User: Which surface of the target does this nanobody cover? The target is an AraC family transcriptional regulator from Bacillota.

Target sequence: MSFYHILEYIDSHSSEPLEVQELARLCHMSYSHFAKLFRENYGRSCKEYIKYIRLNKAQDLLVNSDLDIDYIAQETGFYDSSHFIRQYKSWRGITPKQERKFIVS

Starting nanobody: QVQLVEYGGGSVQAGGYLRLSCVASGSVSSIYETGWYRQAPGKERELVASIRSDGRTRYADSVKGRFTISRDNAKNTVYLQMNSLKPEDTAVYYCAAFLKDLFPDSYWGQGTQVTVSS

Predicted complex (target, then binder):
């Protein structure tokens, strides 16, 4: 796979386990070359990018559905709800529950 | 990258008003939501109000009817009009911008102090 398709691959596989070492292997690169090139092209680590893609997909589900918080965490690739809630709050400044409860005017 | 600068904080008496401004610069076309948050000493940060790129707004129950969020796209500025201020509104107020582009990230201002005395 070409390195320049890696974002599309991450997006389409974000609900599954994603190991940066395996992503590098898919691009026919060593881990260190992949990590350097990813940071050069996208300004952050691959692991950070995967986290924010998952958080963005979780937000869309929170706003557009009545799915359980636990289910959303699982469907977007987080290994448990506590981890999801902490990362979501760190990014958004509010919990997933708060995100869903605020009144739209 | 986005940079945010807050303006308009200060000290007022209860029942008074203030208007906060959040001026955004940089990659502003990627912003899909801008929000005002606040944090009082010893408390968790909370959302006060937010405005989406499509114009939809949200408010915390504690400020609904007293605060109004608005946006001037020509100036890349988001305002928080705060009326009927109470001592419990005393906090550091932060502006935050959320992007939905290739870099789905959040950017935060340094904060501006609002103090409401009884």
């Amino acid at each position: 796979m070409s390195f320049y398709h890696i974002l599309e691959y991450i997006d389409s596989h974000s609900s599954e386990p994603l190991e940066v070492q395996e992503l590098a292997r898919l691009c026919h690169m060593s881990y260190s070359h992949f990590a350097k090139l990813f940071r050069e092209n996208y300004g952050r680590s691959c692991k950070e990018y995967i986290k924010y893609i998952r958080l963005n997909k979780a937000q869309d589900l929170l706003v557009n559905s009545d799915l359980d918080i636990d289910y959303i965490a699982q469907e977007t690739g987080f290994y448990d709800s506590s981890h999801f809630i902490r990362q979501y709050k760190s990014w958004r400044g509010i919990t997933p529950k708060q995100e869903r409860k605020f009144i739209v005017s | 990258q986005v940079q945010l600068v807050e303006y308009g904080g200060g000290s007022v008496q209860a029942g008074g008003y203030l208007r906060l401004s959040c001026v955004a610069s940089g990659s502003v076309s990627s912003i899909y939501e801008t929000g005002w948050y606040r944090q009082a000493p010893g408390k968790e940060r909370e959302l006060v109000a937010s405005i989406r790129s499509d114009g939809r707004t949200r408010y915390a129950d504690s400020v609904k009817g007293r605060f109004t969020i608005s946006r001037d796209n020509a100036k890349n500025t988001v305002y928080l009009q705060m009326n009927s201020l109470k001592p419990e509104d005393t906090a550091v107020y932060y502006c935050a911008a959320f992007l939905k582009d290739l870099f789905p990230d959040s950017y935060w201002g340094q904060g501006t102090q609002v103090t409401v005395s009884s």

Advisor: It covers a largely helical face around target Y42, R44, Y52 and N56, extending over W91 and R92 to the C-terminal tail. Numbering is sequential along each chain, not an antibody scheme. All structures and binding effects here are computed, not measured.

User: What does the substitution T57R do in CDR2?

Advisor: Binder T57 makes a backbone-to-backbone hydrogen bond with target S105. The step comes out about level in the prediction. Arginine only grazes target V104, so the lost bond seems dispensable.

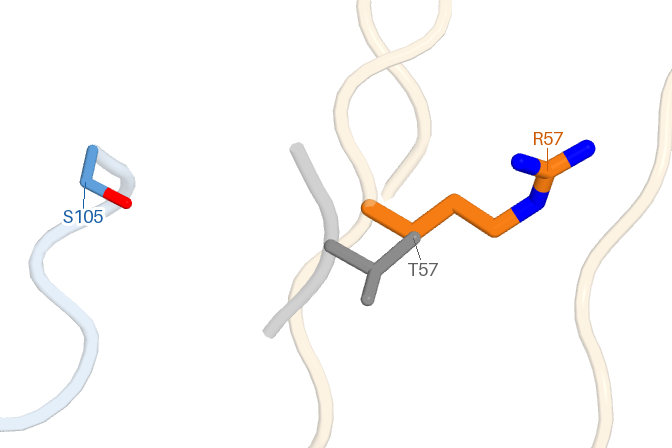
T57R near target S105, with the old side chain gray, the new one orange and target residues blue. Here and below, any dashes link polar atoms that lie close in one sampled model; a bond that most other predictions lack is treated as absent in the text.

User: And F98N, in CDR3?

Advisor: Binder F98 rests against target R92. This variant falls far behind in the prediction. No reliable pose emerges; a small amide probably cannot replace a ring lying against arginine.

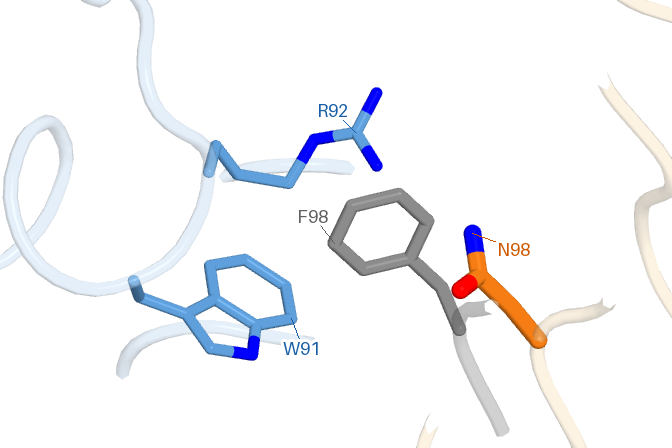
F98N beside target W91 and R92.

User: What about F98P?

Advisor: It replaces the same ring on target R92, and also comes out far behind. Its placement is uncertain. Proline lacks the aromatic face and may also distort the loop.

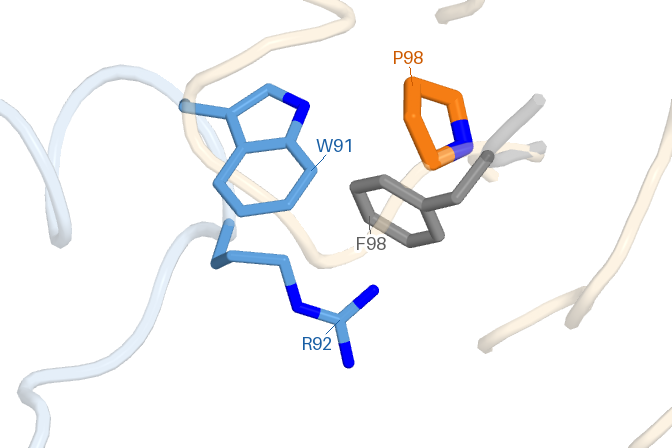
F98P laid onto the earlier pose, with target W91 and R92.

User: How does E33F+L99E+P104L fare?

Advisor: Binder E33, in CDR1, forms a salt bridge with target R92. In CDR3, L99 has no steady contact and P104 touches target Y52 and N56. The prediction puts the trio behind, with no dependable pose. Losing the bridge might matter, but no substitution is isolated.

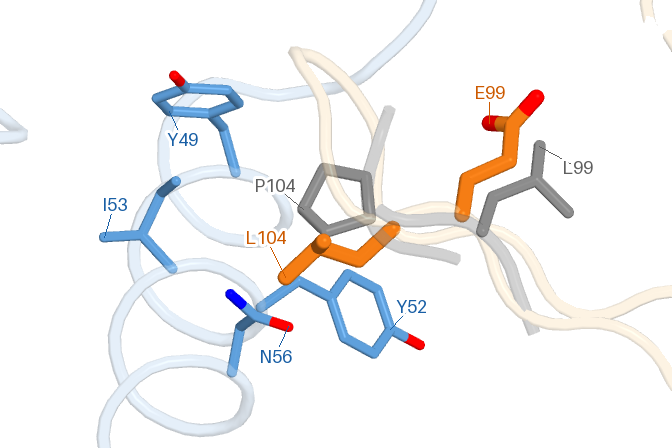
P104L and L99E with target Y49, Y52, I53 and N56.

User: And F98I+F103P+P104T?

Advisor: In CDR3, F98 meets target R92, F103 meets target Y42 and R44, and P104 meets target Y52 and N56. The combination lands far behind. The model cannot place it confidently, perhaps because so much of the loop's packing changes at once.

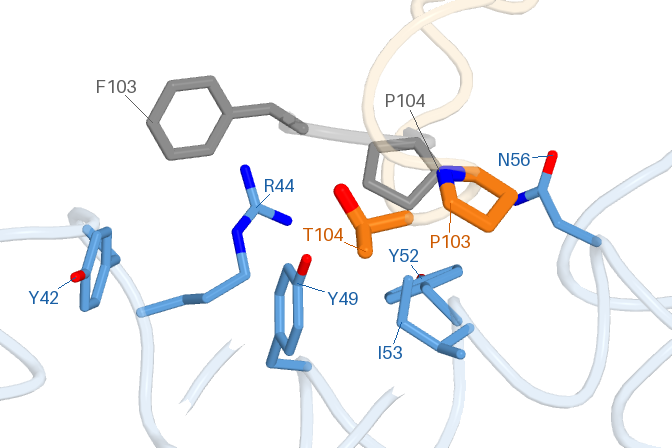
F103P and P104T laid onto the earlier pose, with target Y42, R44, Y49, Y52, I53 and N56.

User: What happens with S106Q?

Advisor: This CDR3 serine hydrogen-bonds to the backbone of target W91. The prediction is essentially unchanged. Glutamine bonds to the target's S90 backbone instead and leans on W91, while binder L102 gains target Y42 and binder P104 gains W91. Either polar residue apparently serves.

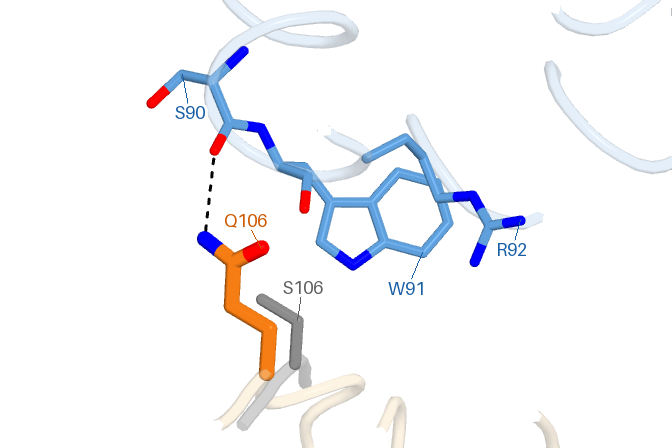
S106Q with target S90, W91 and R92.

User: What does F98Q give?

Advisor: Glutamine replaces the ring on target R92 and comes out behind. The pose is again unsettled, suggesting that a longer amide is no stand-in for phenylalanine either.

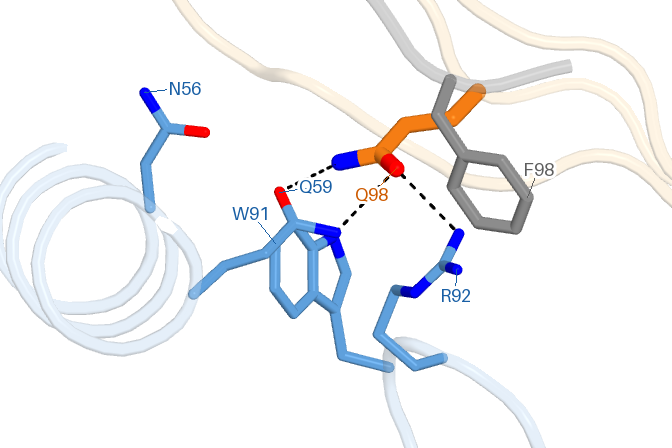
F98Q with target N56, Q59, W91 and R92.

User: And T57S?

Advisor: The threonine's contact is its backbone bond to target S105. Serine finishes roughly even with the baseline. It holds no steady contact, again implying that this position contributes little.

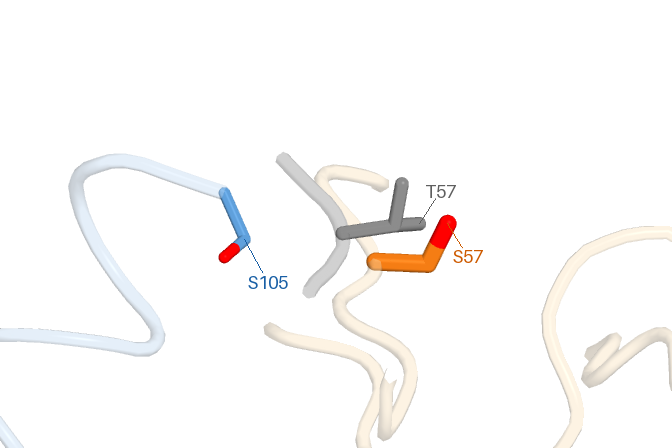
T57S near target S105.

User: What about Y32V+F98L+F103L?

Advisor: Binder Y32, in CDR1, hydrogen-bonds to target Q59, while F98 lies on target R92 and F103 on target Y42 and R44. Together they trail far behind in the prediction. No trustworthy pose results; the lost aromatic surface is a plausible cause, though the blame cannot be divided.

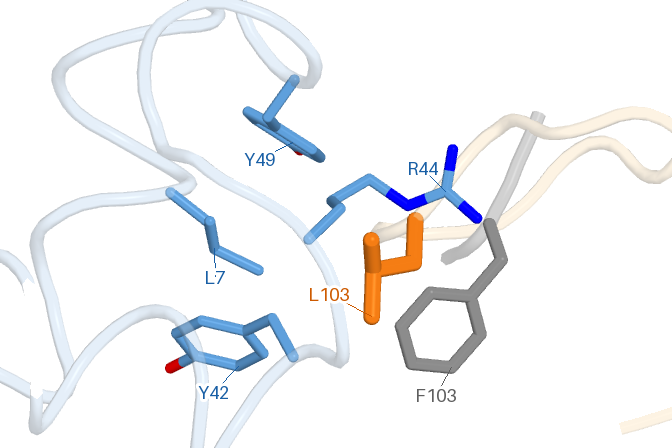
F103L with target L7, Y42, R44 and Y49.

User: How does R58K do in CDR2?

Advisor: Binder R58 forms a salt bridge and a backbone hydrogen bond with target E99 and touches target F102 and V104, but sits near the like-charged target R92. Lysine comes out far ahead in the prediction and becomes the baseline. It packs against target F102 and I103 and bonds to the I103 backbone. Binder R45, S50 and K64 gain target Q98, F102 and S105 respectively, while binder Y37 leaves target G93. Easing repulsion and resettling along the tail probably outweigh the lost bridge.

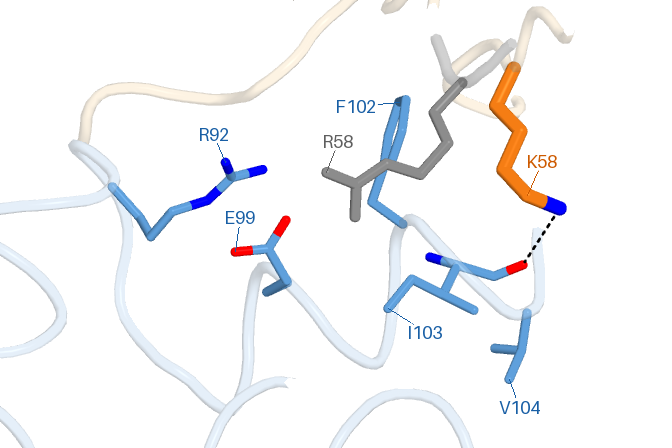
R58K with target R92, E99, F102, I103 and V104.

User: And P104L alone, on that baseline?

Advisor: Binder P104 now touches target Y52, and its backbone bonds to target W91. This step moves far ahead and is carried forward. Leucine keeps the bond and packs against target Y52, N56 and W91, though binder S106 loses its packing on W91. A larger hydrophobic side chain likely fills this hollow better.

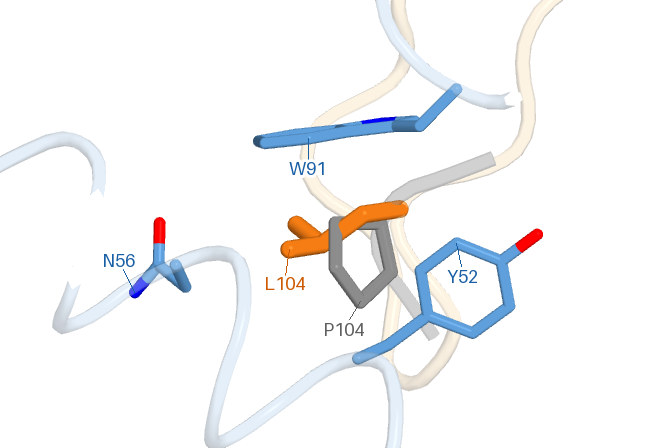
P104L with target Y52, N56 and W91.

User: What does F103I do?

Advisor: Binder F103 now nestles among target Y42, R44, E48, Y49 and Y52. The prediction drops isoleucine far behind. It retains only R44, and neighboring contacts shift, with binder L102 losing target Y42. A branched chain seems unable to span this tyrosine-rich site.

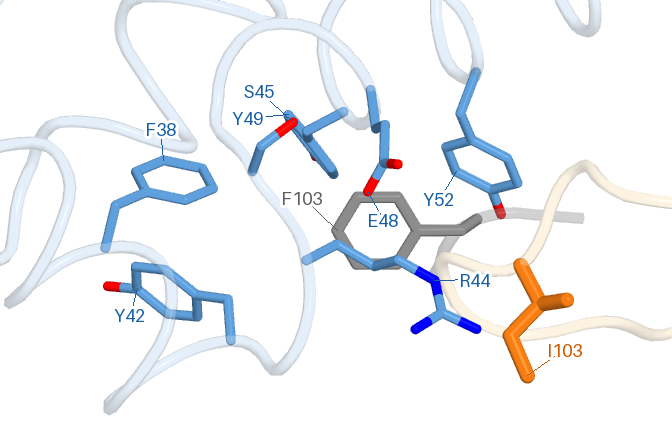
F103I with target F38, Y42, R44, S45, E48, Y49 and Y52.

User: And D54S, in CDR2?

Advisor: Binder D54 has no lasting contact with the target. The result is about a tie. Serine makes none either, which probably explains the indifference.

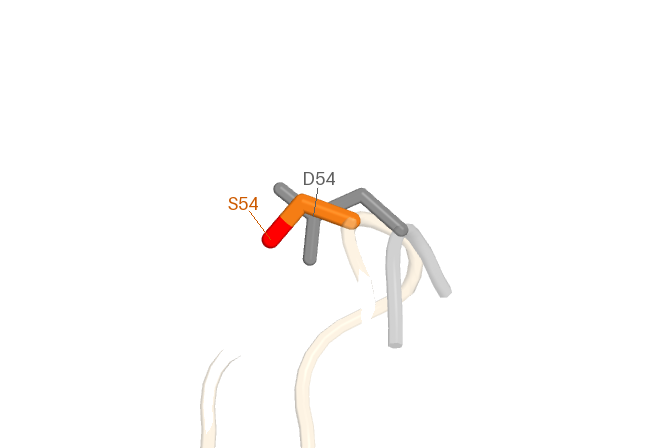
D54S, with no target residue close enough to draw.

User: What about F98L by itself?

Advisor: Binder F98 still lies against target R92. Leucine comes out far behind. It shifts to target W91, while binder W108 loses R92 and binder L104 loses target Y52. Hydrophobicity alone appears insufficient; arginine probably favors a flat aromatic partner.

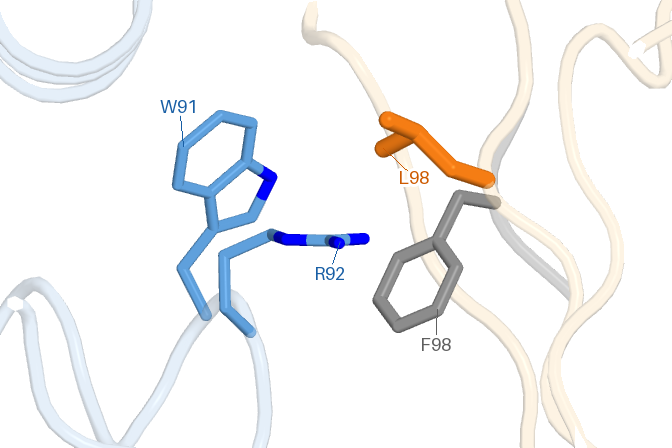
F98L with target W91 and R92.

User: And F103L by itself?

Advisor: The phenylalanine spans target Y42, R44, E48, Y49 and Y52. Its replacement ends up far behind in the prediction. Like isoleucine, leucine keeps only R44 and binder L102 loses target Y42, pointing again to a need for the ring.

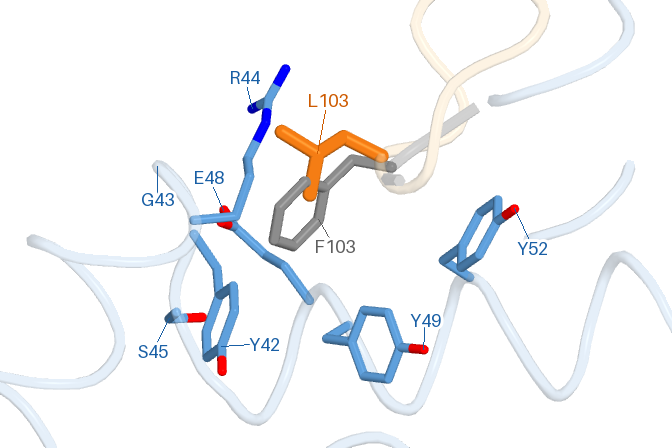
F103L with target Y42, G43, R44, S45, E48, Y49 and Y52.

User: How does D105W fare?

Advisor: This CDR3 aspartate forms a salt bridge with target R44. The prediction leaves tryptophan far behind. It packs against R44, but binder L102 loses target Y49 and binder L104 loses its bond to target W91. Both the missing charge and the added bulk may hurt.

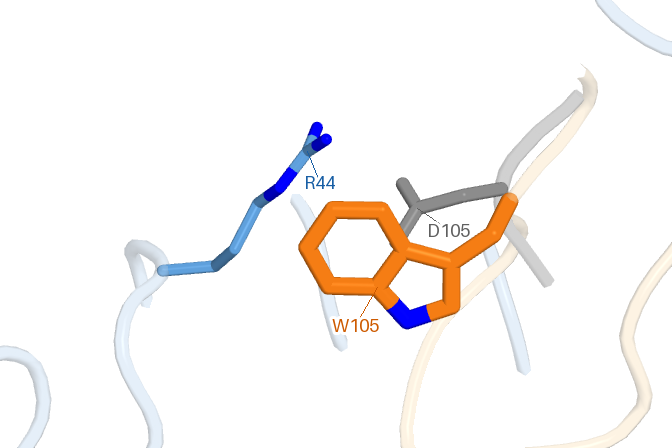
D105W beside target R44.

User: What about V28T+Y59H+L104F?

Advisor: Binder V28, in CDR1, has no steady contact, and Y59, in CDR2, only brushes target F102 and S105. Binder L104 packs against target Y52, N56 and W91. The set comes out ahead and becomes the baseline. T28 and H59 behave like their predecessors, while F104 adds target I53. Binder Y37 loses its bond to target R92, K64 loses packing on target S105, and E33 nears the like-charged target E99. Fuller packing by F104 is a plausible reason, but it is not tested alone.

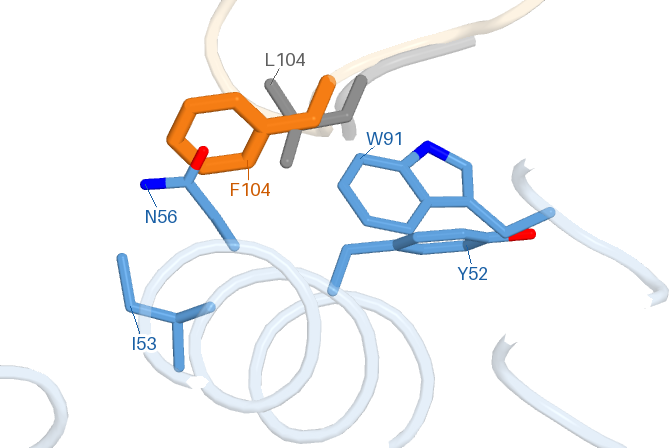
L104F with target Y52, I53, N56 and W91.

User: And E33T+S50N+F98L?

Advisor: Binder E33 bridges to target R92 while lying near target E99, S50 in CDR2 touches target F102, and F98 rests on R92. This step falls behind in the prediction. T33 has no steady contact, N50 keeps F102, L98 moves to target W91, and binder W108 loses R92. Weaker engagement of R92 is the likely cost, consistent with F98L alone.

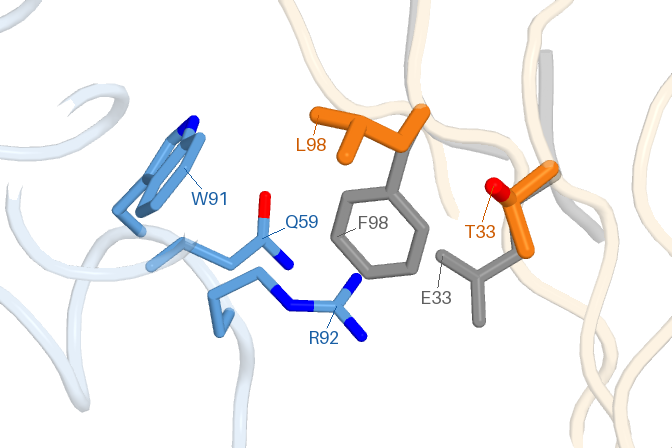
F98L and E33T with target Q59, W91 and R92.

User: Which design is best overall?

Advisor: The one carrying V28T+R58K+Y59H+P104F, which comes out far ahead of the start with a confidently predicted interface.

Final sequence: QVQLVEYGGGSVQAGGYLRLSCVASGSTSSIYETGWYRQAPGKERELVASIRSDGRTKHADSVKGRFTISRDNAKNTVYLQMNSLKPEDTAVYYCAAFLKDLFFDSYWGQGTQVTVSS

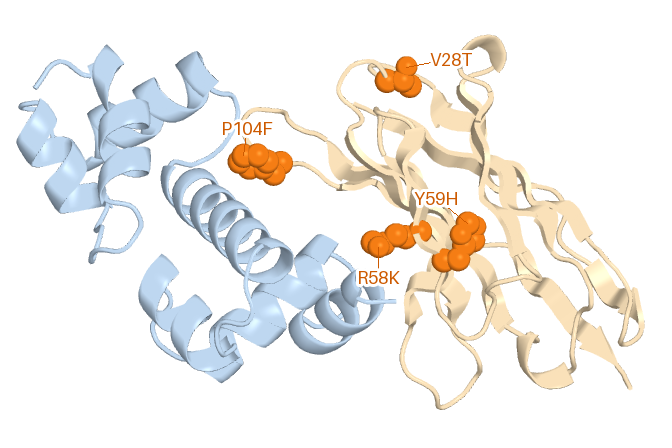
The final complex, with the target pale blue, the binder pale orange and side chains that differ from the start as orange spheres.

User: So what does this target want from a binder?

Advisor: The predictions favor a CDR3 with phenylalanine at 98 against target R92, phenylalanine at 103 among target Y42, R44 and Y49, and aspartate at 105 paired with R44. Binder position 104 suits a large hydrophobic residue, leucine or phenylalanine, against target Y52, N56 and W91. In CDR2, lysine is favored over arginine at 58, beside target F102 and I103. Binder positions 54, 57 and 106 tolerate the substitutions tried, and the E33 salt bridge to target R92 is never tested alone. The predictions argue against amides, proline or leucine at 98, branched aliphatic residues at 103, and trading the charge at 105 for bulk.